# Designing a minibinder against a Comamonas DUF1488 protein

The target, a DUF1488 family protein from Comamonas: MDQMDAGATYAMSPRRVVFEYQANNEARSAAISGDALERLTGAKDLAGAQQSLEAYRAHWQEIHGLAATKHDQGQEPVVIRVGDIPAS

The starting binder, a helical minibinder of 90 residues: SNAEAVKIFIERLNEFTLKFIGISVLEGLGEKDPIKEVNKIFDKNGKEILKEAKKVAKKAAKKGKTLDEIQEEVYKIVKEKVEEAYKKEQ

Computed backbone of the complex, before any changes:
Amino acid sequence: MDQMDAGATYAMSPRRVVFEYQANNEARSAAISGDALERLTGAKDLAGAQQSLEAYRAHWQEIHGLAATKHDQGQEPVVIRVGDIPAS
Amino acid sequence: SNAEAVKIFIERLNEFTLKFIGISVLEGLGEKDPIKEVNKIFDKNGKEILKEAKKVAKKAAKKGKTLDEIQEEVYKIVKEKVEEAYKKEQ
């Protein structure tokens, strides 16, 4: 069963949160870019690892859903970019 | 904690996570399809890139470097290998 990834990591260059998720009984990896995370959460300028990881943890279900969708569309590796965030 | 974050980072290093660095590097080099190109590079070079990245990360962790410092060292080695492979295939 899928769950929030307590071990998600923040990385720079590019600014991103890297996480693991479960889909179809498979563990998979994906990333969400810092810009996409800001747009998704409404946050302005997520400064550093703590704030970025807190934003991921608060929205993990939606983030994992976006990753699964991009994987189903054939993207590998999955990177959730700002263009992937629905307008509303 | 920083020490726990470093442990998890090293445990989760794999070819897929390093591809995120590769994608960014290829974008900076002007590659039109960086996801497709990173997959080509890693199909040929991914095991060696991962081996070098783990070696660098573990060495830095033994020296007590912070997660940020370790990530910078990993970034540098992956960037070097991806650029080398990309230019070779031009």

The site spans target strands and their neighbouring loops. Target residues are always marked "target"; all others belong to the binder. From helix 2, Phe20 rests against target Arg16, Val18, Ala30, Ala31, Pro77 and Val79, while Glu27 forms a salt bridge with target Arg81. Helix 1 lies by target Gly7, helix 3 by target Gln75 and Glu76, and helix 4 along target Tyr10 to Ser13.

All structures and binding effects here are predicted from modelled interfaces, not measured. Each mutant is made from, and compared with, the best design so far, called the incumbent.

## The helices facing the target's strands and loops

Problem: Arg12 to Thr comes with Thr17 to Met. Arg12 forms a salt bridge with target Asp5, hydrogen-bonds to the backbone of target Gly7 and touches target Glu20; Thr17 grazes target Val18. What is the predicted consequence for binding?

Solution: Predicted binding is essentially unaltered, and the incumbent stays. Thr12 makes no lasting contact, and Met17 only brushes target Arg16. Phe20 loses target Ala30, and Gln71 loses its hydrogen bond to target Tyr10. The contacts do not explain why these losses are tolerated.

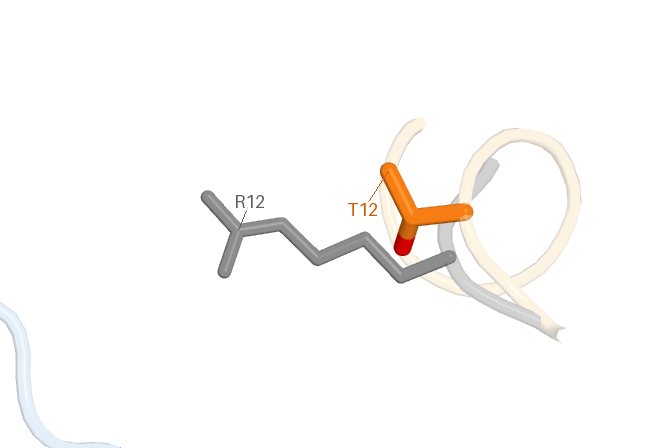
Arg12 to Thr, with the old binder laid onto the new pose, the old side chain gray and the new orange; target residues, blue in close-ups, are too distant to draw. Throughout, dashed lines are the polar contacts of just the one model drawn; the discussion ignores those that don't recur across predictions.

Problem: Ile35 to Leu accompanies Gln71 to Met. Ile35 leans on target Gln75; Gln71 hydrogen-bonds to the backbone of target Tyr10 and touches target Ala11. Is this a stronger or a weaker predicted binder?

Solution: A weaker one, by prediction, so it is dropped. Its pose is too uncertain to assign contacts. Methionine cannot reproduce glutamine's hydrogen bonding, which may matter, but either mutation could be responsible.

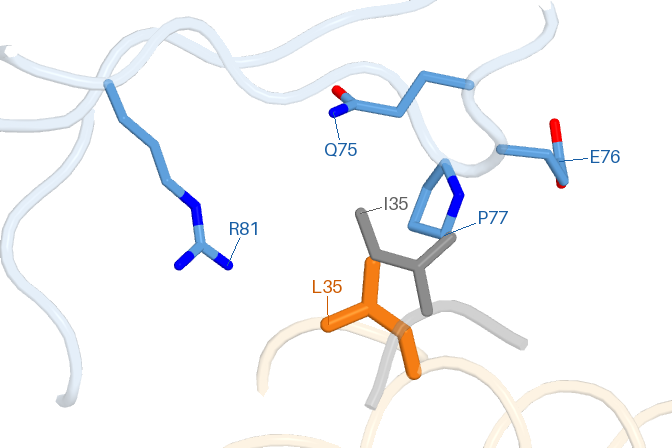
Ile35 to Leu, with target Gln75, Glu76, Pro77 and Arg81.

Problem: Helix 2 receives Phe16 to Thr and Ile21 to Pro. Phe16 lies against target Glu76, and Ile21 skims target Ser13 and Arg16. Does this compromise predicted binding?

Solution: It doesn't; predicted binding strengthens greatly, and this mutant becomes the incumbent. Thr16 meets target Ser29, and Pro21 grazes target Arg16. Arg12 loses its hydrogen bond to target Gly7, and Tyr75 leaves target Ser13. A small hydroxyl-bearing side chain may suit this polar spot better than an aromatic ring, and proline may reshape the helix, but their effects cannot be separated.

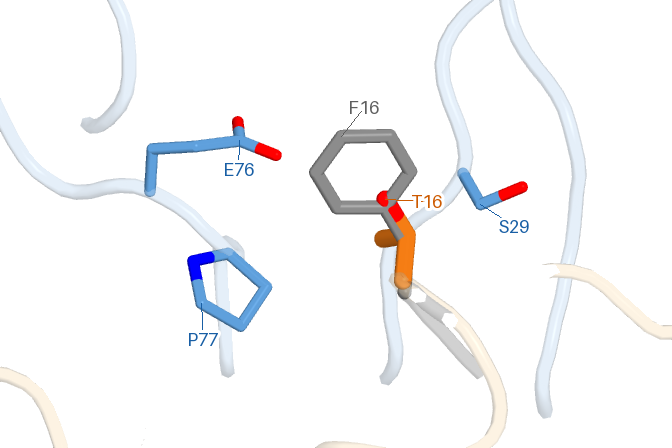
Phe16 to Thr, with target Ser29, Glu76 and Pro77.

Problem: Thr17 to Val changes a helix 2 residue that lightly touches target Val18 and Ser29. Which is predicted to bind more strongly, mutant or incumbent?

Solution: The mutant appears stronger in the prediction and takes over. Val17 keeps the same light contacts, while Asn14 gains a hydrogen bond to target Ser29. Valine retains threonine's branched shape but swaps hydroxyl for methyl, which plausibly suits the nonpolar target Val18.

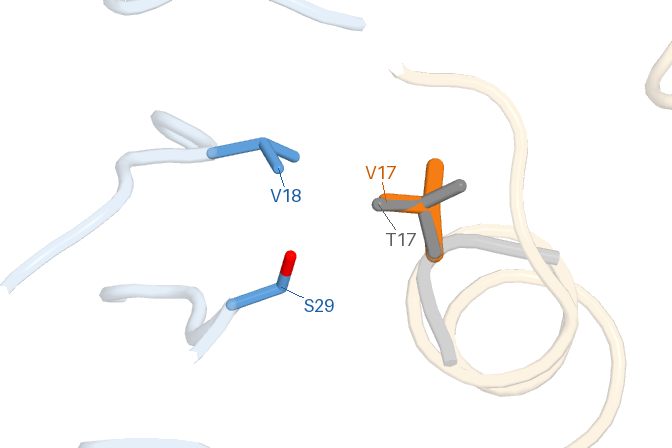
Thr17 to Val, with target Val18 and Ser29.

Problem: Arg12 to Glu reverses a charge on helix 1. Arg12 now forms salt bridges with target Asp5 and Glu20 and rests on target Gly7. Does predicted affinity improve?

Solution: No, predicted affinity drops sharply, so arginine stays. Glu12 finds no stable partner. Ile8 leaves target Gly7, and the hydrogen bonds from Asn14 to target Ser29 and Thr16 to target Glu76 disappear, although Phe20 gains target Ser29. Repulsion from the target's acidic side chains is the likely cause.

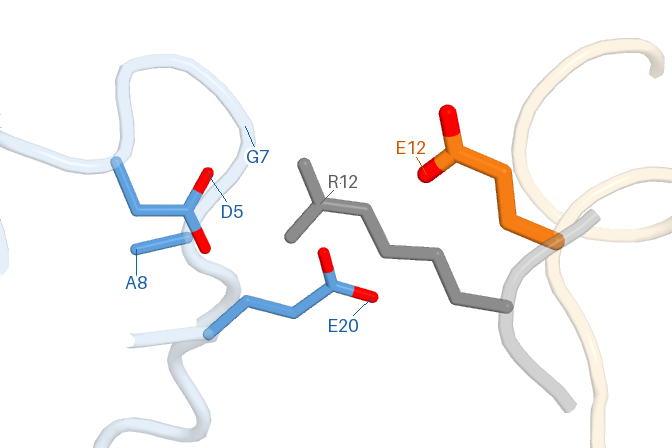
Arg12 to Glu, with target Asp5, Gly7, Ala8 and Glu20.

Problem: Glu37 to Met and Val56 to Ala in helix 3 join Asp68 to Met in helix 4. None of the old residues consistently reaches the target. Plainly, does this help or harm predicted binding?

Solution: It is predicted to help, and all three are carried forward. Met68 settles against target Met12, while Met37 and Ala56 stay off the interface. Ile23 gains target Pro77, and Tyr75 regains target Ser13 but loses a hydrogen bond to target Arg16. Nonpolar contact between the methionines is a plausible contributor, though no mutant isolates it.

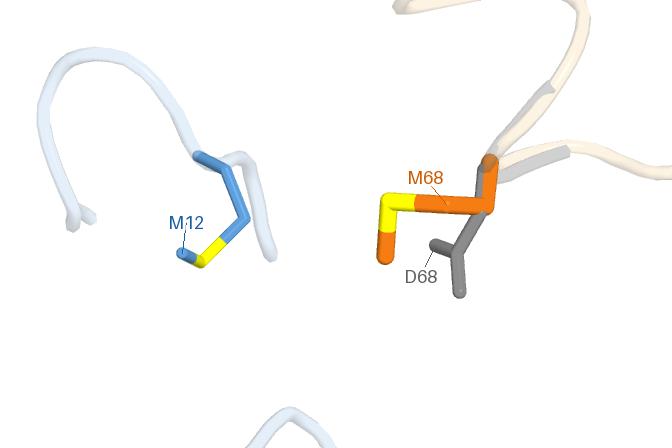
Asp68 to Met, with target Met12.

## Helix 2 beside target Val18 and Pro14

Problem: Val17 to Glu puts a charge where valine brushes target Val18 and Ser29. How would you summarise the predicted consequence?

Solution: Greatly reduced predicted binding, so valine stays. Glu17 presses against target Val18, but Thr16 loses its hydrogen bond and Lys19 its salt bridge to target Glu76, and Ile23 leaves target Pro77. A carboxylate beside a nonpolar side chain probably gives up water without compensation, so closer contact need not be favorable.

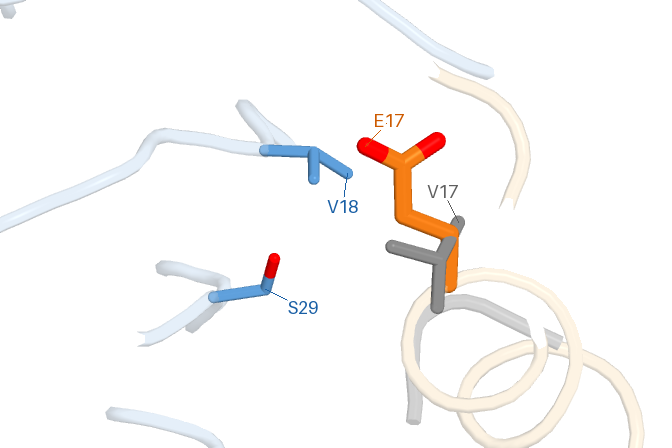
Val17 to Glu, with target Val18 and Ser29.

Problem: Ser24 to Gly removes a small side chain resting on target Pro14. Which better describes the mutant, a stronger predicted binder or a weaker one?

Solution: Neither; it is predicted to bind about equally, and the incumbent remains. Gly24 only skims target Pro14, suggesting that serine's contact contributes little.

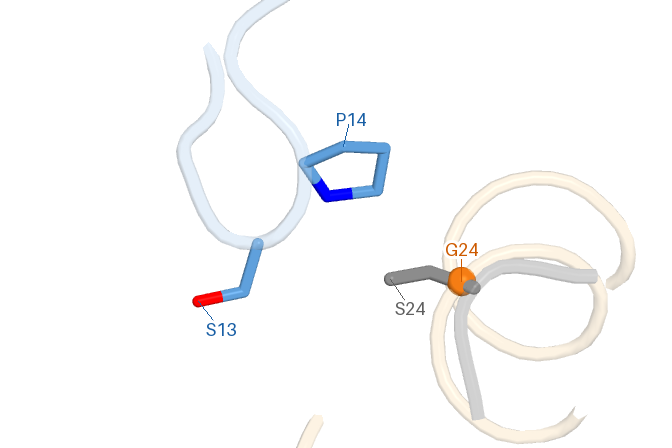
Ser24 to Gly, with target Ser13 and Pro14.

## The rim of the interface and the surface beyond

Problem: Lys81 to Leu and Glu84 to Lys alter helix 4 residues with no lasting hold on the target. Is predicted binding compromised?

Solution: No, predicted binding is intact, though neither mutation is kept. The new residues also stay off the target, which probably explains the tolerance.

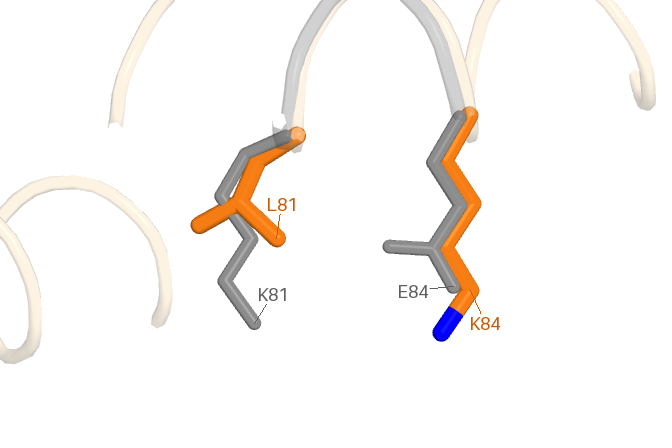
Lys81 to Leu and Glu84 to Lys, with no target residue near enough to draw.

Problem: Phe9 to Tyr comes with Glu15 to Thr. Phe9, on helix 1, grazes target Thr9; Glu15 has no regular target partner. How does the mutant rank against the incumbent?

Solution: They look equivalent in the prediction, so the incumbent holds. Tyr9 makes the same slight contact, and Thr15 finds no partner.

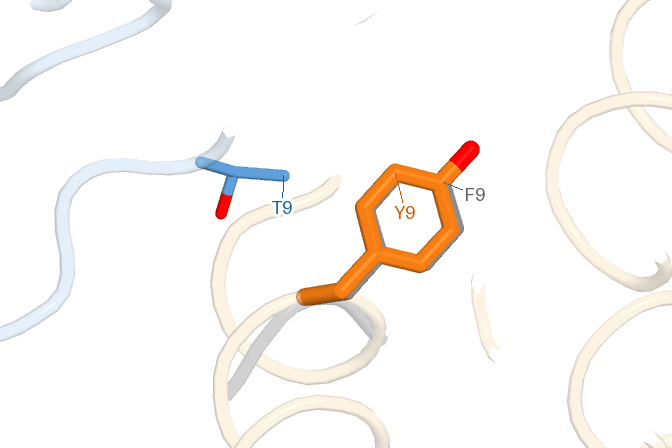
Phe9 to Tyr, with target Thr9.

Problem: Asn2 to Glu is paired with Phe9 to Tyr. Asn2 lies outside the interface, and Phe9 brushes target Thr9. Can you tell whether predicted affinity improves?

Solution: Predicted affinity is steady, and neither is adopted. Tyr9 still brushes target Thr9, while Glu2 engages nothing on the target, so its charge seems unimportant.

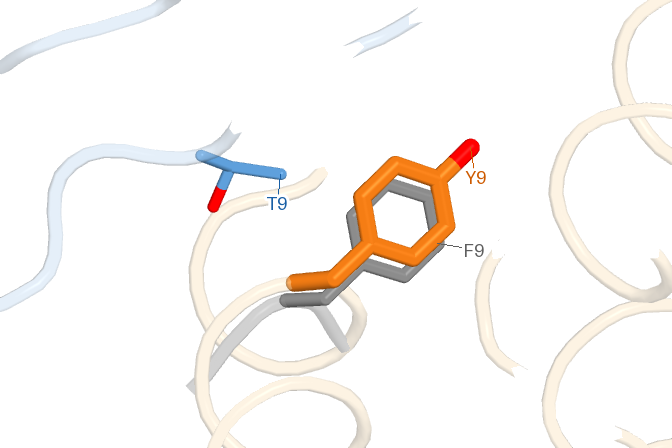
Phe9 to Tyr, shown beside target Thr9.

Problem: Phe9 to Tyr alone adds a hydroxyl to the ring that skims target Thr9. Does it help or harm predicted binding?

Solution: Neither, really, by prediction, and phenylalanine stays. The contact remains slight. This suggests that the two preceding mutants hide no large opposing effects.

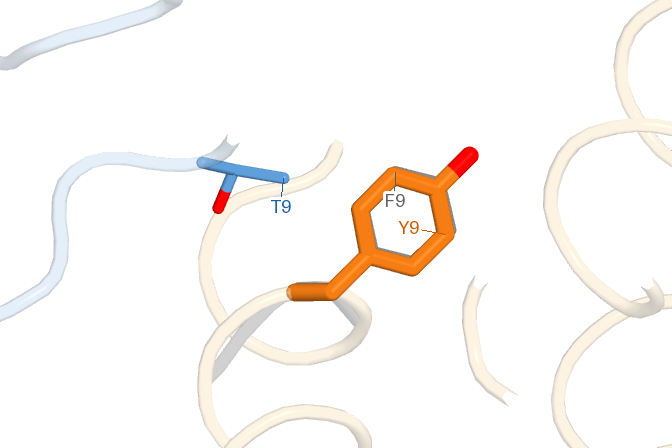
The Phe9 to Tyr mutation near target Thr9.

Problem: Glu15 to Thr, Glu80 to Lys and Glu84 to Lys replace acidic residues that lack consistent target contacts. What is the expected consequence for binding?

Solution: Expected binding is about unaltered, so the incumbent stands. None of the replacements engages the target, and making these positions more positive apparently offers little.

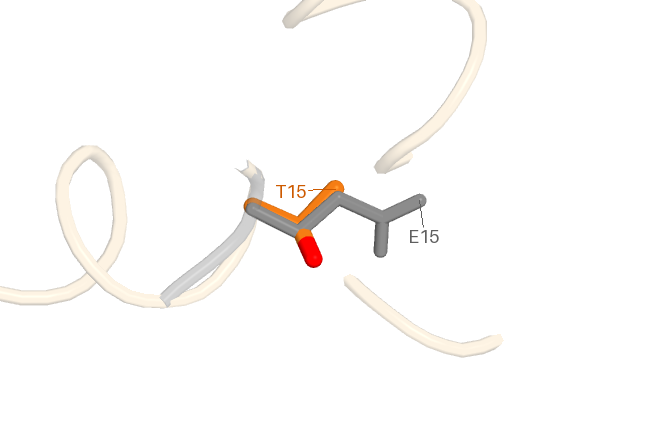
Glu15 to Thr, with no target residue close enough to show.

Problem: Lys7 to Arg, Ser24 to Gly and Lys81 to Leu come together. Of the old residues, only Ser24 has a regular contact, with target Pro14. Is the predicted binder stronger or weaker?

Solution: Neither; modelled binding is equivalent, and nothing is carried forward. None of the new residues holds a contact, again suggesting that serine's touch on target Pro14 is dispensable.

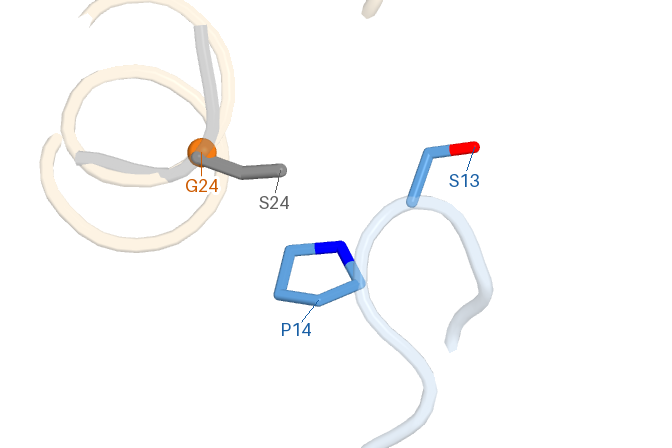
Ser24 to Gly, beside target Ser13 and Pro14.

## The loops around target Gly7 and Glu76, and outer helix 4

Problem: Arg12 to Thr accompanies Thr16 to Ile. Arg12 pairs with target Asp5 and Glu20 and touches target Gly7; Thr16 meets target Ser29 and hydrogen-bonds to target Glu76. Does this compromise predicted binding?

Solution: Yes, predicted binding is severely compromised, and the mutant is dropped. Thr12 has no stable partner, and Ile16 only grazes target Ser29 and Pro77. Ile8 loses target Gly7, Asn14 loses target Ser29, and Lys19 loses target Glu76. Lost polar interactions probably matter, but Arg12 to Thr is tolerated in the first mutant. The cost may therefore come from Ile16, from greater reliance on Arg12 in this incumbent, or both.

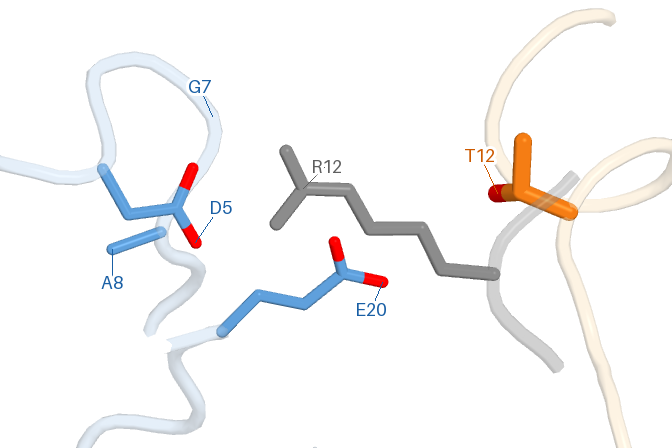
Arg12 to Thr, with target Asp5, Gly7, Ala8 and Glu20.

Problem: Lys81 to Leu alone replaces a helix 4 residue outside the interface. Which has the stronger predicted binding, mutant or incumbent?

Solution: Neither; they are predicted to be about equal, and lysine stays. Leu81 also misses the target, so its nonpolar surface presumably adds nothing there.

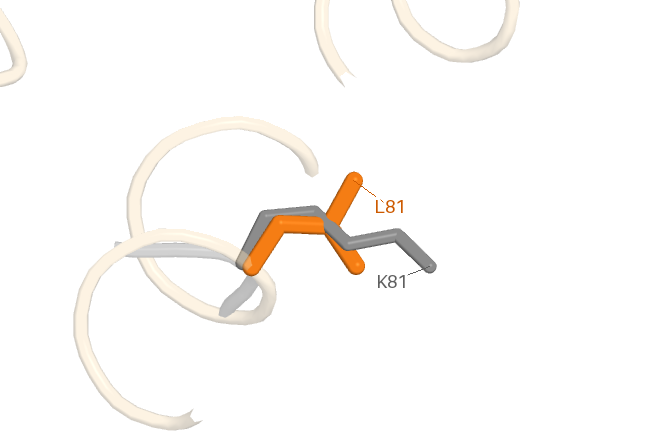
Lys81 to Leu, with no target residue near enough to draw.

Problem: Ile8 to Met, Ile23 to Val and Asn39 to Lys are combined. Ile8 rests on target Gly7 and Ile23 on target Pro77, while Asn39 hydrogen-bonds to the backbone of target Glu76. Does predicted affinity improve?

Solution: No, predicted affinity falls steeply, and the incumbent stays. Met8 only skims target Gly7, Val23 brushes target Pro77 and Arg81, and Lys39 grazes target Glu76 without the hydrogen bond. Thr16 gains target Pro77. Looser packing and the lost backbone bond may both contribute, but no single mutation can be blamed.

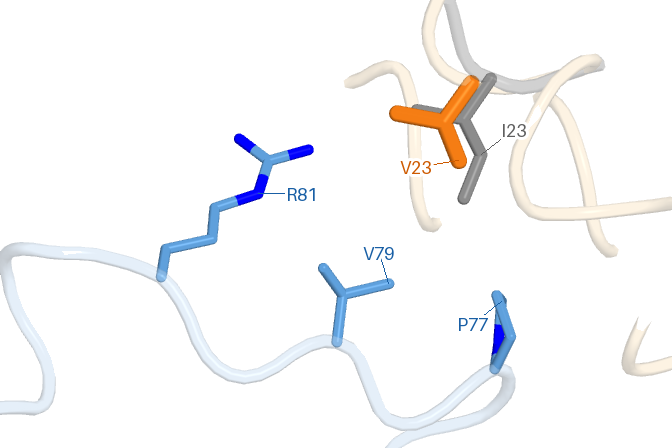
Ile23 to Val, with target Pro77, Val79 and Arg81.

## The whole interface

The best design overall: SNAEAVKIFIERLNETVLKFPGISVLEGLGEKDPIKMVNKIFDKNGKEILKEAKKAAKKAAKKGKTLMEIQEEVYKIVKEKVEEAYKKEQ

It carries Phe16 to Thr, Thr17 to Val, Ile21 to Pro, Glu37 to Met, Val56 to Ala and Asp68 to Met. Its predicted binding is far better than the starting binder's, and its interface is modelled with confidence.

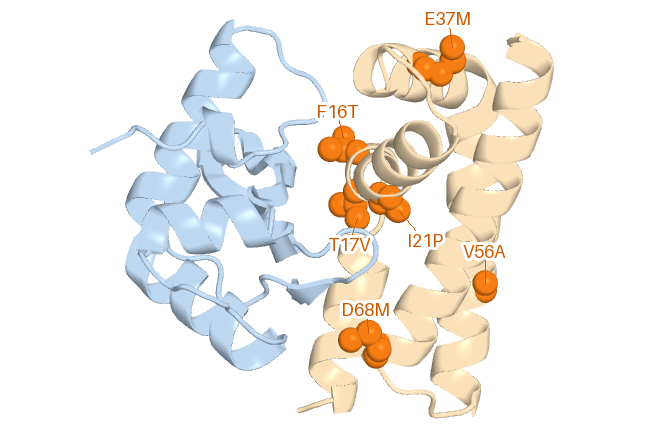
The final complex, with the target pale blue, the binder pale orange and side chains that differ from the start as orange spheres.

The predictions favor a long, positive side chain at position 12, with arginine reaching target Asp5 and Glu20, and a compact nonpolar one at 17, with valine beside target Val18. Single mutants support both choices. Small, polar Thr16 is favored together with Pro21, and nonpolar Met68 together with Met37 and Ala56.

The favored design surrounds target Glu76 with Thr16, positive Lys19 and the amide of Asn39, places Ile23 on target Pro77, and hydrogen-bonds Asn14 to target Ser29 and Gln71 to the backbone of target Tyr10. Aromatic Phe20 covers a largely nonpolar patch, and acidic Glu27 meets target Arg81, though neither is tested by mutation.

The predictions argue against glutamate at 12 or 17, and against the combined replacements tried at 12 and 16, at 35 and 71, and at 8, 23 and 39. The changes tried at 2, 7, 9, 15, 24, 80, 81 and 84 are tolerated but bring no predicted gain.